Designing a minibinder against NADPH:quinone reductase

The target was an NADPH:quinone reductase from Actinomycetes, an enzyme that uses NADPH to reduce quinones. Its binding site consisted largely of loops, with hydrophobic patches set among charged side chains.

Target sequence: MVKAFGYRSNGGPDVQEFLDLDMPTPMPGELLVEVRSAGVNPVDWKIRSGMMGPASESDLPAVLGSEVSGVVRGVGKDVDGFSENDEVFGSVAPGSGGYAEYTLVTATAAARKPPQVSFNDAATLPVAAATAYDGVTQLNLKEGQTLLITGAGGGVGVAAAQIARDLGINVIGTASEEKRALVESLGATLIASGDGVADRIREIMPDGVDAILDLAGGDALQAVAGLVVDRTKLISAGDPGVGELGGHFIERDRTSRVLEIVAALVADGKLDPHVEDVRPLNEAADALAAVEIGHARGKVVIEVSS

Starting binder sequence: MEITEEMVEDLEKFLKMYKKALKENDYKKLKEALKYAKELNRKWPIFTEVYIKAGNVLEDFLEYGGMFL

A model of the two together, with the target as the first chain:
């Protein structure tokens, strides 16, 4: 039996429970992974809560979590490039979850973990760091240009600021004031979010910014969209309505290639995922609660004991 | 591998489900089509790429809904 943390119906935190499940078997294209660490992300509670509608009976019980690092214990048919006992990280396969002792990982969305990268750090890369990489690089900015990142204090924003800085791009981040120390530690200029944010940015960038990566959406996106001269340099990962503003929604490259790149940045000391909260699987409810209530500092990880 | 009429019929059923789900922009129907793609993958590994691509589309759908932020 495999210990996991999940739910049998949509709802708030009270629907969460520990599950005893059968050992999963990898299908063609999948890896069976003995989980060392699982990343904790807003998507985990949003799906649990029913934001995409109620789960069907065939989706339940559901295991929480979309990203893991661990050790390959089985290789499905038609998988190239992985062997048993490889240390890997990646996105869980459809119908699987990361808050578990074992899970299935999609091989084309997995990569071998560099020895220099911890399992805890690696478990945070498939969602936040990969999104950040796609967001920054598809803007095609040049060294010395200025990028505005809304939602800069979150997991995607923290990674995006560092990726941009590694490319020689100047970063202005918007976030709540409590995130100032974090955002400034990334080499970015923090401008407090909320009313008047565009004016505050204009005080230091009178001619606006070269690009915007929006990670907040809604009013935050609306408030800053006018600061970019060329609207083709406005990308949102938070709001598909960005098209109405002349920008476009992020395009994701869900492949091993991106994962290999972001892991190399971590290995080279150029990207710190800022894992600040590590909890055992038996405290998974508290780990997810930290993200759900918005009080997490940095990335939250569940470290699964073998 | 010899492609059989059964394989073709199974793939056609998936494609019908998938086209309907995309046209209607319907997450639940995408999940149903994905479950069928998973069965195709188990039954006929020649269709592993179909399963993987269907999963990527579901992830894109979640991304579009703001679920990852």
């Amino acid at each position: 039996m495999v210990k996991a943390f999940g739910y049998r119906s949509n709802g708030g935190p009270d629907v969460q429970e520990f599950l005893d499940l059968d050992m999963p078997t990898p299908m063609p294209g999948e890896l069976l992974v003995e989980v060392r660490s699982a990343g904790v992300n807003p998507v985990d509670w949003k799906i649990r809560s029913g934001m995409m509608g109620p789960a069907s009976e065939s989706d339940l019980p559901a295991v929480l979590g979309s990203e893991v690092s661990g050790v390959v214990r089985g290789v499905g048919k038609d998988v190239d490039g992985f062997s048993e006992n490889d240390e890997v990280f990646g996105s869980v396969a459809p119908g699987s979850g990361g808050y578990a002792e074992y899970t299935l990982v999609t091989a084309t969305a997995a990569a071998r973990k560099p020895p220099q990268v911890s399992f805890n750090d690696a478990a945070t890369l498939p969602v936040a760091a990969a999104t950040a990489y796609d967001g920054v690089t598809q803007l095609n900015l040049k060294e010395g240009q200025t990028l505005l990142i809304t939602g800069a204090g979150g997991g995607v924003g923290v990674a995006a600021a560092q990726i941009a800085r590694d490319l020689g791009i100047n970063v202005i981040g918007t976030a709540s004031e409590e995130k100032r120390a974090l955002v400034e530690s990334l080499g970015a200029t923090l401008i407090a979010s909320g009313d008047g944010v565009a004016d505050r940015i204009r005080e230091i960038m009178p001619d606006g910014v070269d690009a915007i990566l929006d990670l907040a959406g809604g009013d935050a996106l609306q408030a800053v969209a006018g600061l970019v001269v060329d609207r083709t340099k406005l990308i949102s990962a938070g709001d598909p309505g960005v098209g109405e503003l002349g920008g476009h929604f992020i395009e994701r490259d869900r492949t091993s290639r991106v994962l290999e790149i972001v892991a190399a940045l971590v290995a080279d000391g150029k990207l710190d995922p800022h894992v600040e909260d590590v909890r055992p699987l038996n405290e998974a409810a508290d780990a997810l609660a930290a993200v759900e209530i918005g009080h997490a500092r940095g990335k939250v990880v569940i470290e699964v004991s073998s | 591998m010899e492609i059989t009429e059964e394989m073709v019929e199974d793939l056609e059923k998936f494609l019908k489900m998938y086209k309907k789900a995309l046209k209607e922009n319907d997450y639940k129907k995408l999940k149903e089509a994905l479950k069928y793609a998973k069965e195709l993958n188990r039954k006929w590994p020649i269709f592993t790429e179909v399963y993987i691509k269907a999963g990527n589309v579901l992830e894109d759908f979640l991304e579009y809904g703001g679920m990852f932020l």

Every structure and binding effect described here was predicted by computation, and none was measured.

The 69-residue binder met the target with its second and third helices and its C-terminal loop. Helix 2 lay against the target's Met27, Met52, Asp59 and Pro94, while helix 3 stretched from target Pro28 to Arg254. The loop reached a hydrophobic region of the target that included Val43, Val127 and Leu215. Each mutant was compared with the working design, the best sequence found up to that point.

The first mutant combined Y27M, E32S and T48W, and was predicted to bind far worse. In the starting binder, Tyr27 had rested on target Met52, Glu32 had grazed target Ser56, and Thr48 had sat against target Pro28. The mutant could not be placed reliably on the target. Tryptophan may have been too bulky at position 48, but the three effects could not be separated.

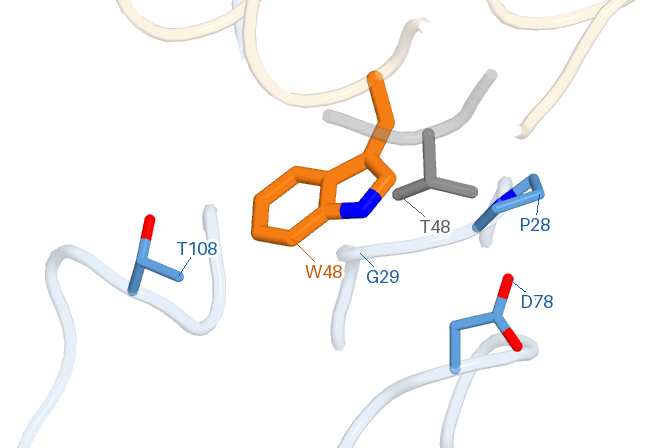
Close-up of T48W, with the old side chain in gray, the new one in orange, and target Pro28, Gly29, Asp78 and Thr108 in blue. The close-ups each come from a single predicted structure, whose polar contacts are dashed; only those that persist from model to model count as bonds in the text.

P45T, in helix 3, was predicted to strengthen binding. Threonine kept the proline's contacts with target Pro28 and Lys77 and added a hydrogen bond to target Asp78. Proline has no hydrogen bond donor to offer a carboxylate, so the new bond plausibly explained the gain. This mutant became the working design.

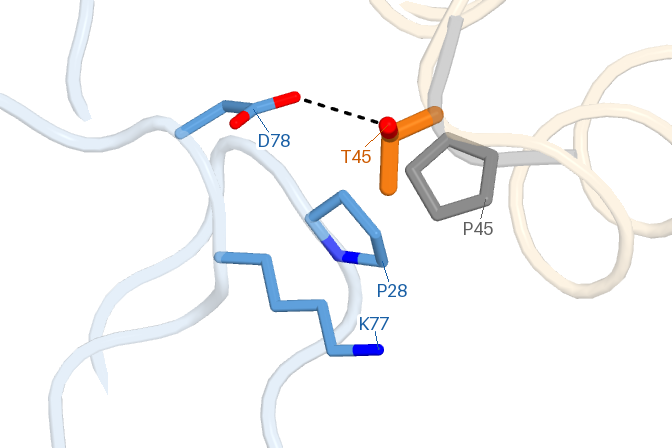
P45T beside target Pro28, Lys77 and Asp78.

With F68Y, in the C-terminal loop, the design was predicted to bind better. Tyrosine lay against target Val43 and Val127 just as phenylalanine had, keeping an aromatic ring on this hydrophobic surface. Elsewhere, binder Lys38 gained a hydrogen bond to the backbone of target Pro94, but the local contacts did not explain the improvement. The mutation was kept.

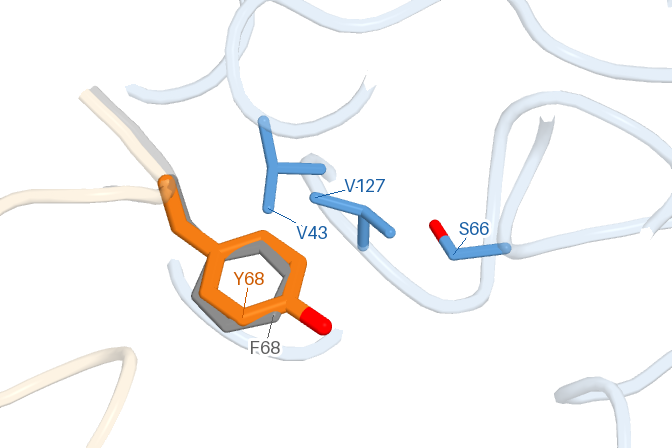
F68Y with target Val43, Ser66 and Val127.

The helix 2 mutation R42A was predicted to weaken binding. Both arginine and alanine touched target Met27, although a lone methyl group probably covered it less well than arginine's long side chain. The binder retained Arg42.

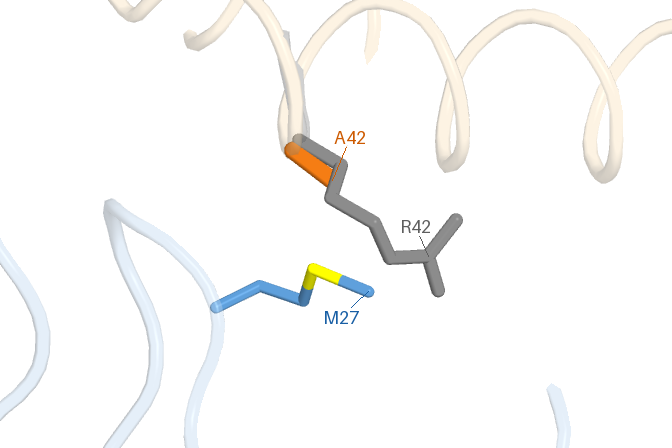
R42A next to target Met27.

The L69K mutant was predicted to bind much worse. The binder's terminal leucine had nestled among target Val156, Leu215 and Ala237, whereas lysine only brushed target Pro42, Leu215 and Ala216. Burying a charge among nonpolar groups is costly, which likely kept lysine out of this patch. Leucine stayed.

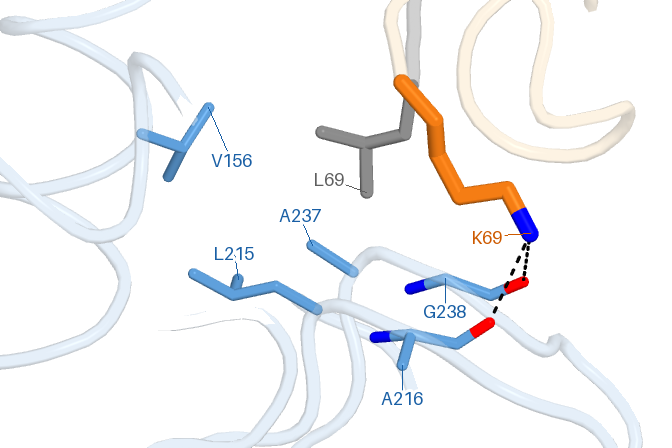
L69K among target Val156, Leu215, Ala216, Ala237 and Gly238.

Together, D10A, E59D and F61H were predicted to strengthen binding. Position 10, in helix 1, had no lasting contact with the target before or after. In helix 3, the shorter Asp59 kept the negative charge and the contact with target Arg254, while His61 touched target Met52 more lightly than phenylalanine had. Binder Tyr51 also gained a contact with target Met27. No single mutation could be credited, and all three were carried forward.

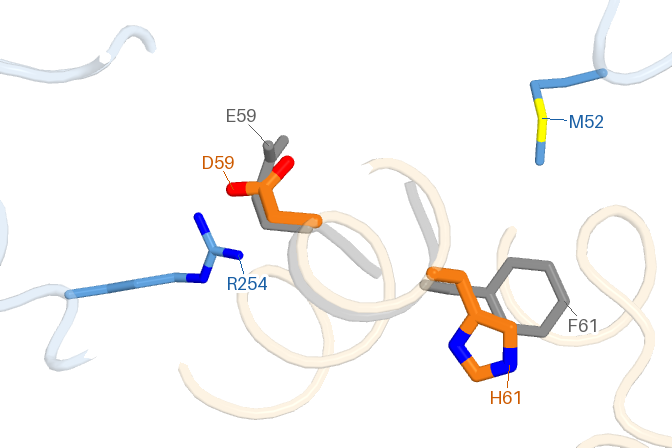
E59D and F61H with target Met52 and Arg254.

For K31I, in helix 2, the prediction was far weaker binding. Binder Lys31 had formed a salt bridge with the target's Asp59, which the shorter, uncharged isoleucine scarcely reached. Binder Tyr51 also shifted its packing from target Met27 to Glu30, but the lost charge pair seemed the likelier cause. The mutation was dropped.

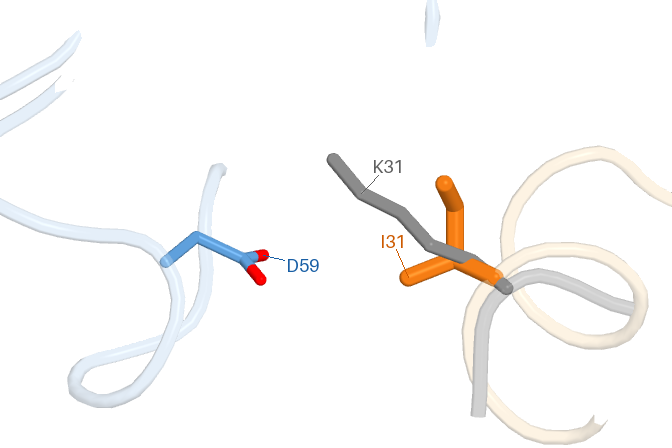
K31I opposite target Asp59.

A mutant carrying N41F and R42N was predicted to bind far worse. Binder Asn41 had touched target Pro28 and hydrogen bonded to its backbone, while binder Arg42 had leaned on target Met27. Phenylalanine's side chain cannot make that bond, and asparagine is much shorter than arginine. Either change could have mattered, and no dependable bound structure emerged to distinguish them. Neither was kept.

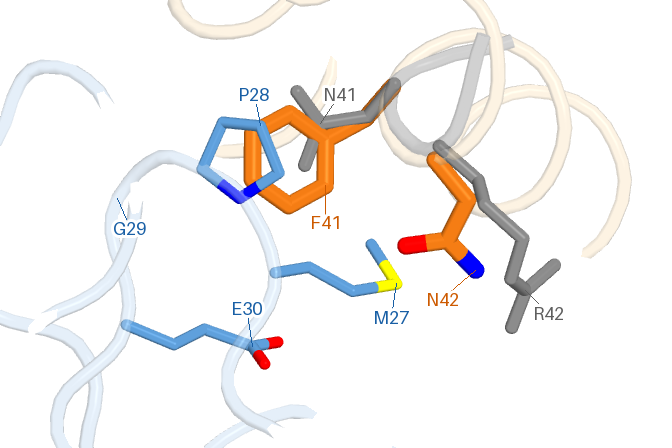
N41F and R42N laid onto the earlier design's pose, with target Met27, Pro28, Gly29 and Glu30.

Pairing K38R with Y51D was predicted to weaken binding greatly. Binder Lys38 and Tyr51 had both engaged target Met27 and Pro94, and the tyrosine had also hydrogen bonded to target Glu30. The mutant's placement was too uncertain to show new contacts. Aspartate removed the ring and may have repelled that glutamate, though the arginine could also have contributed. The working design was unchanged.

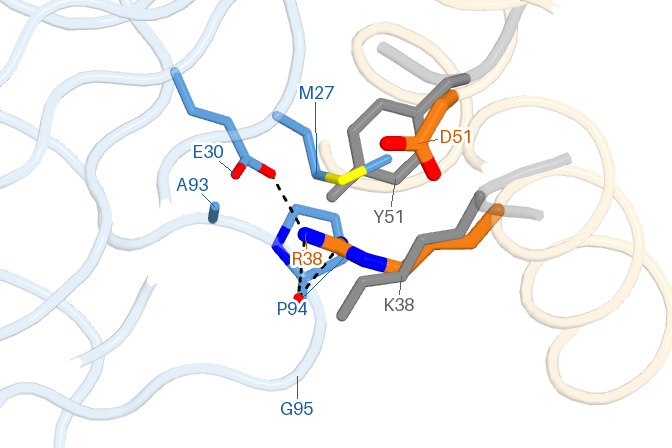
Y51D and K38R near target Met27, Glu30, Ala93, Pro94 and Gly95.

Y51W, made alone, was predicted to bind much worse. Tryptophan lay against target Glu30 but lost the tyrosine's hydrogen bond to it, along with the packing against target Met27 and Pro94. Binder Lys38 also lost its bond to the target backbone. An aromatic ring was apparently not enough here, and tyrosine, with its smaller ring and hydroxyl group, was retained.

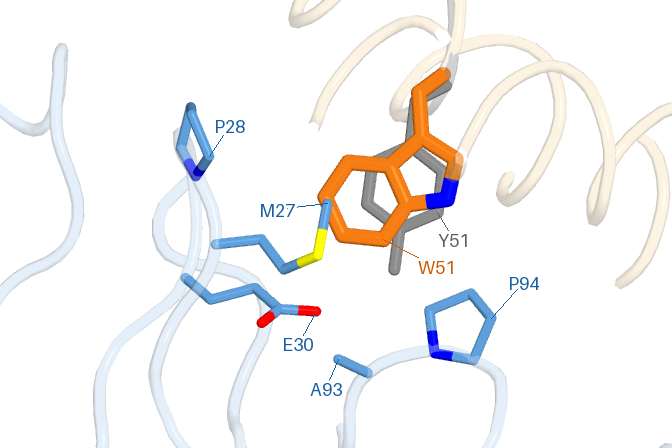
Y51W with target Met27, Pro28, Glu30, Ala93 and Pro94.

In helix 3, T48Q was predicted to weaken binding sharply. Threonine had fitted against target Pro28, and with glutamine no trustworthy bound arrangement was found. Taken with the earlier mutant containing T48W, this suggested little room for a longer side chain. The binder kept Thr48.

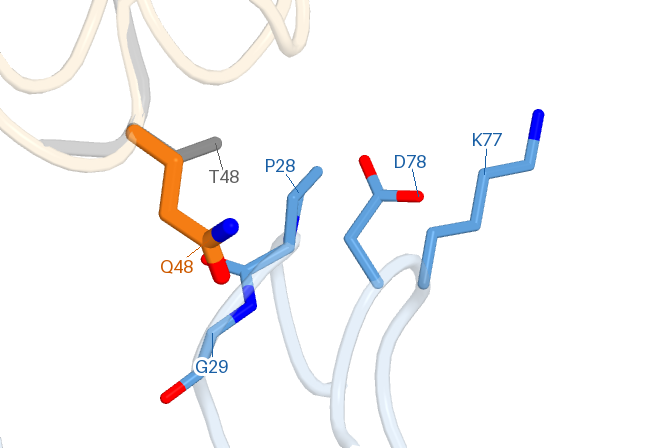
T48Q near target Pro28, Gly29, Lys77 and Asp78.

The double mutant Y27I and D59T was predicted to bind worse. Isoleucine only skimmed target Met52, where tyrosine had packed, and threonine still touched target Arg254 but without a complementary charge. The binder shifted, so that its Tyr64 gained packing and a hydrogen bond to the backbone at target Ile250. Meanwhile its Lys35 lost hydrogen bonds to target Ser56 and Ser58 and a salt bridge to target Asp59. The losses presumably outweighed the gains, and both mutations were set aside.

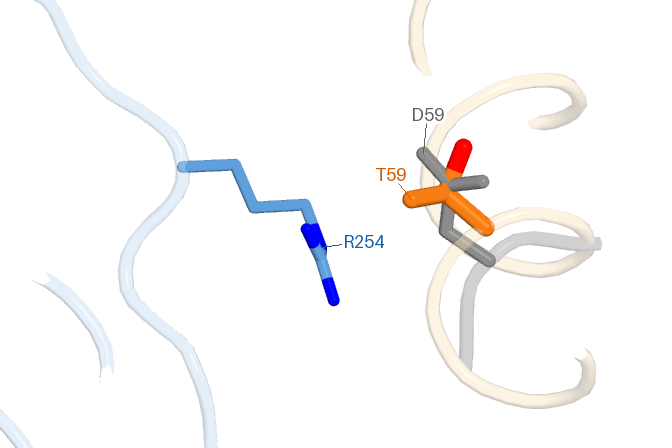
D59T beside target Arg254.

E63Q was predicted to leave binding about the same. Binder Glu63, in helix 3, had formed salt bridges with target Arg252 and Arg254. Glutamine gave these up but stayed against target Phe249, touched target Ile250 and hydrogen bonded to the backbone of target Ala237. Binder Leu69 also traded target Val156 for Gly238. The new contacts may have offset the lost ones, and the working design kept glutamate.

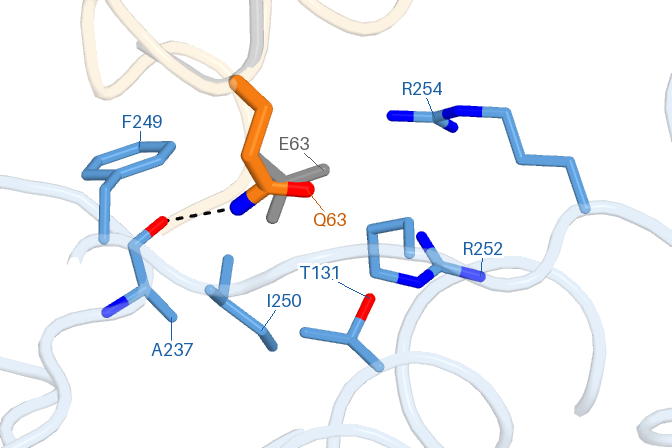
E63Q with target Thr131, Ala237, Phe249, Ile250, Arg252 and Arg254.

Combining Y18H and G65H gave a mutant predicted to bind better. Position 18, in helix 1, made no persistent target contact with either residue. In helix 3, His65 reached target Met52, where glycine had offered no side chain. That added packing was a plausible source of the gain, although neither mutation was tested alone. Both were kept.

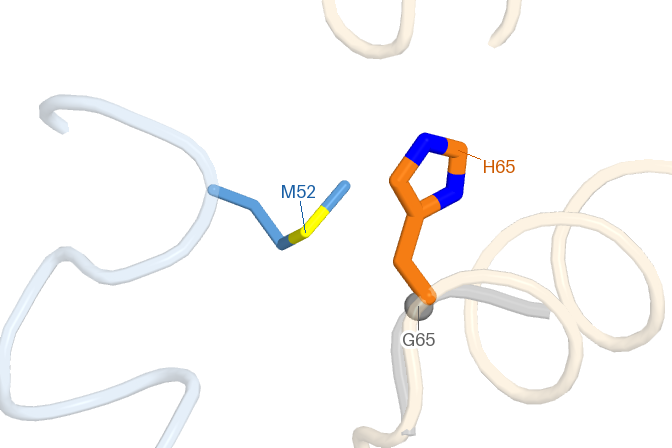
G65H next to target Met52.

The best design overall carried D10A, Y18H, P45T, E59D, F61H, G65H and F68Y. It was predicted to bind far better than the starting binder, and its interface was modelled with confidence.

Final binder sequence: MEITEEMVEALEKFLKMHKKALKENDYKKLKEALKYAKELNRKWTIFTEVYIKAGNVLDDHLEYHGMYL

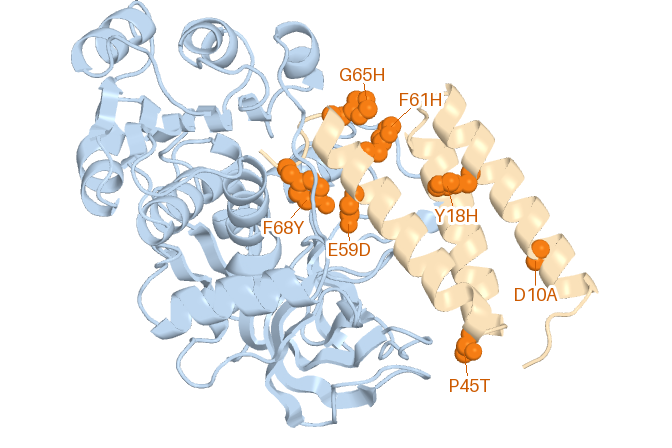
The whole final complex, with the target in pale blue, the binder in pale orange, and side chains that differ from the start as orange spheres.

Around the target's Met27, Pro28 and Glu30, the predictions favored a closely fitted set of binder residues: Tyr51 for both packing and hydrogen bonding, a compact Thr48, a long Arg42, and Thr45 to bond with target Asp78. Binder Lys38 and Asn41 bonded to the target backbone, though neither was varied alone. Near target Asp59, the favored designs held positive charges at binder positions 31 and 35. Acidic residues at binder positions 59, 60 and 63 faced the target's arginines, although glutamine served about equally well at 63.

On the hydrophobic patches, the predictions favored covering target Met52 with binder Tyr27, Leu62, His65 and Met67, and ending the chain with Tyr68 and a nonpolar Leu69. They argued against a positive charge at binder position 69, a larger residue at 48, tryptophan or probably an acid at 51, and the loss of the lysine at 31.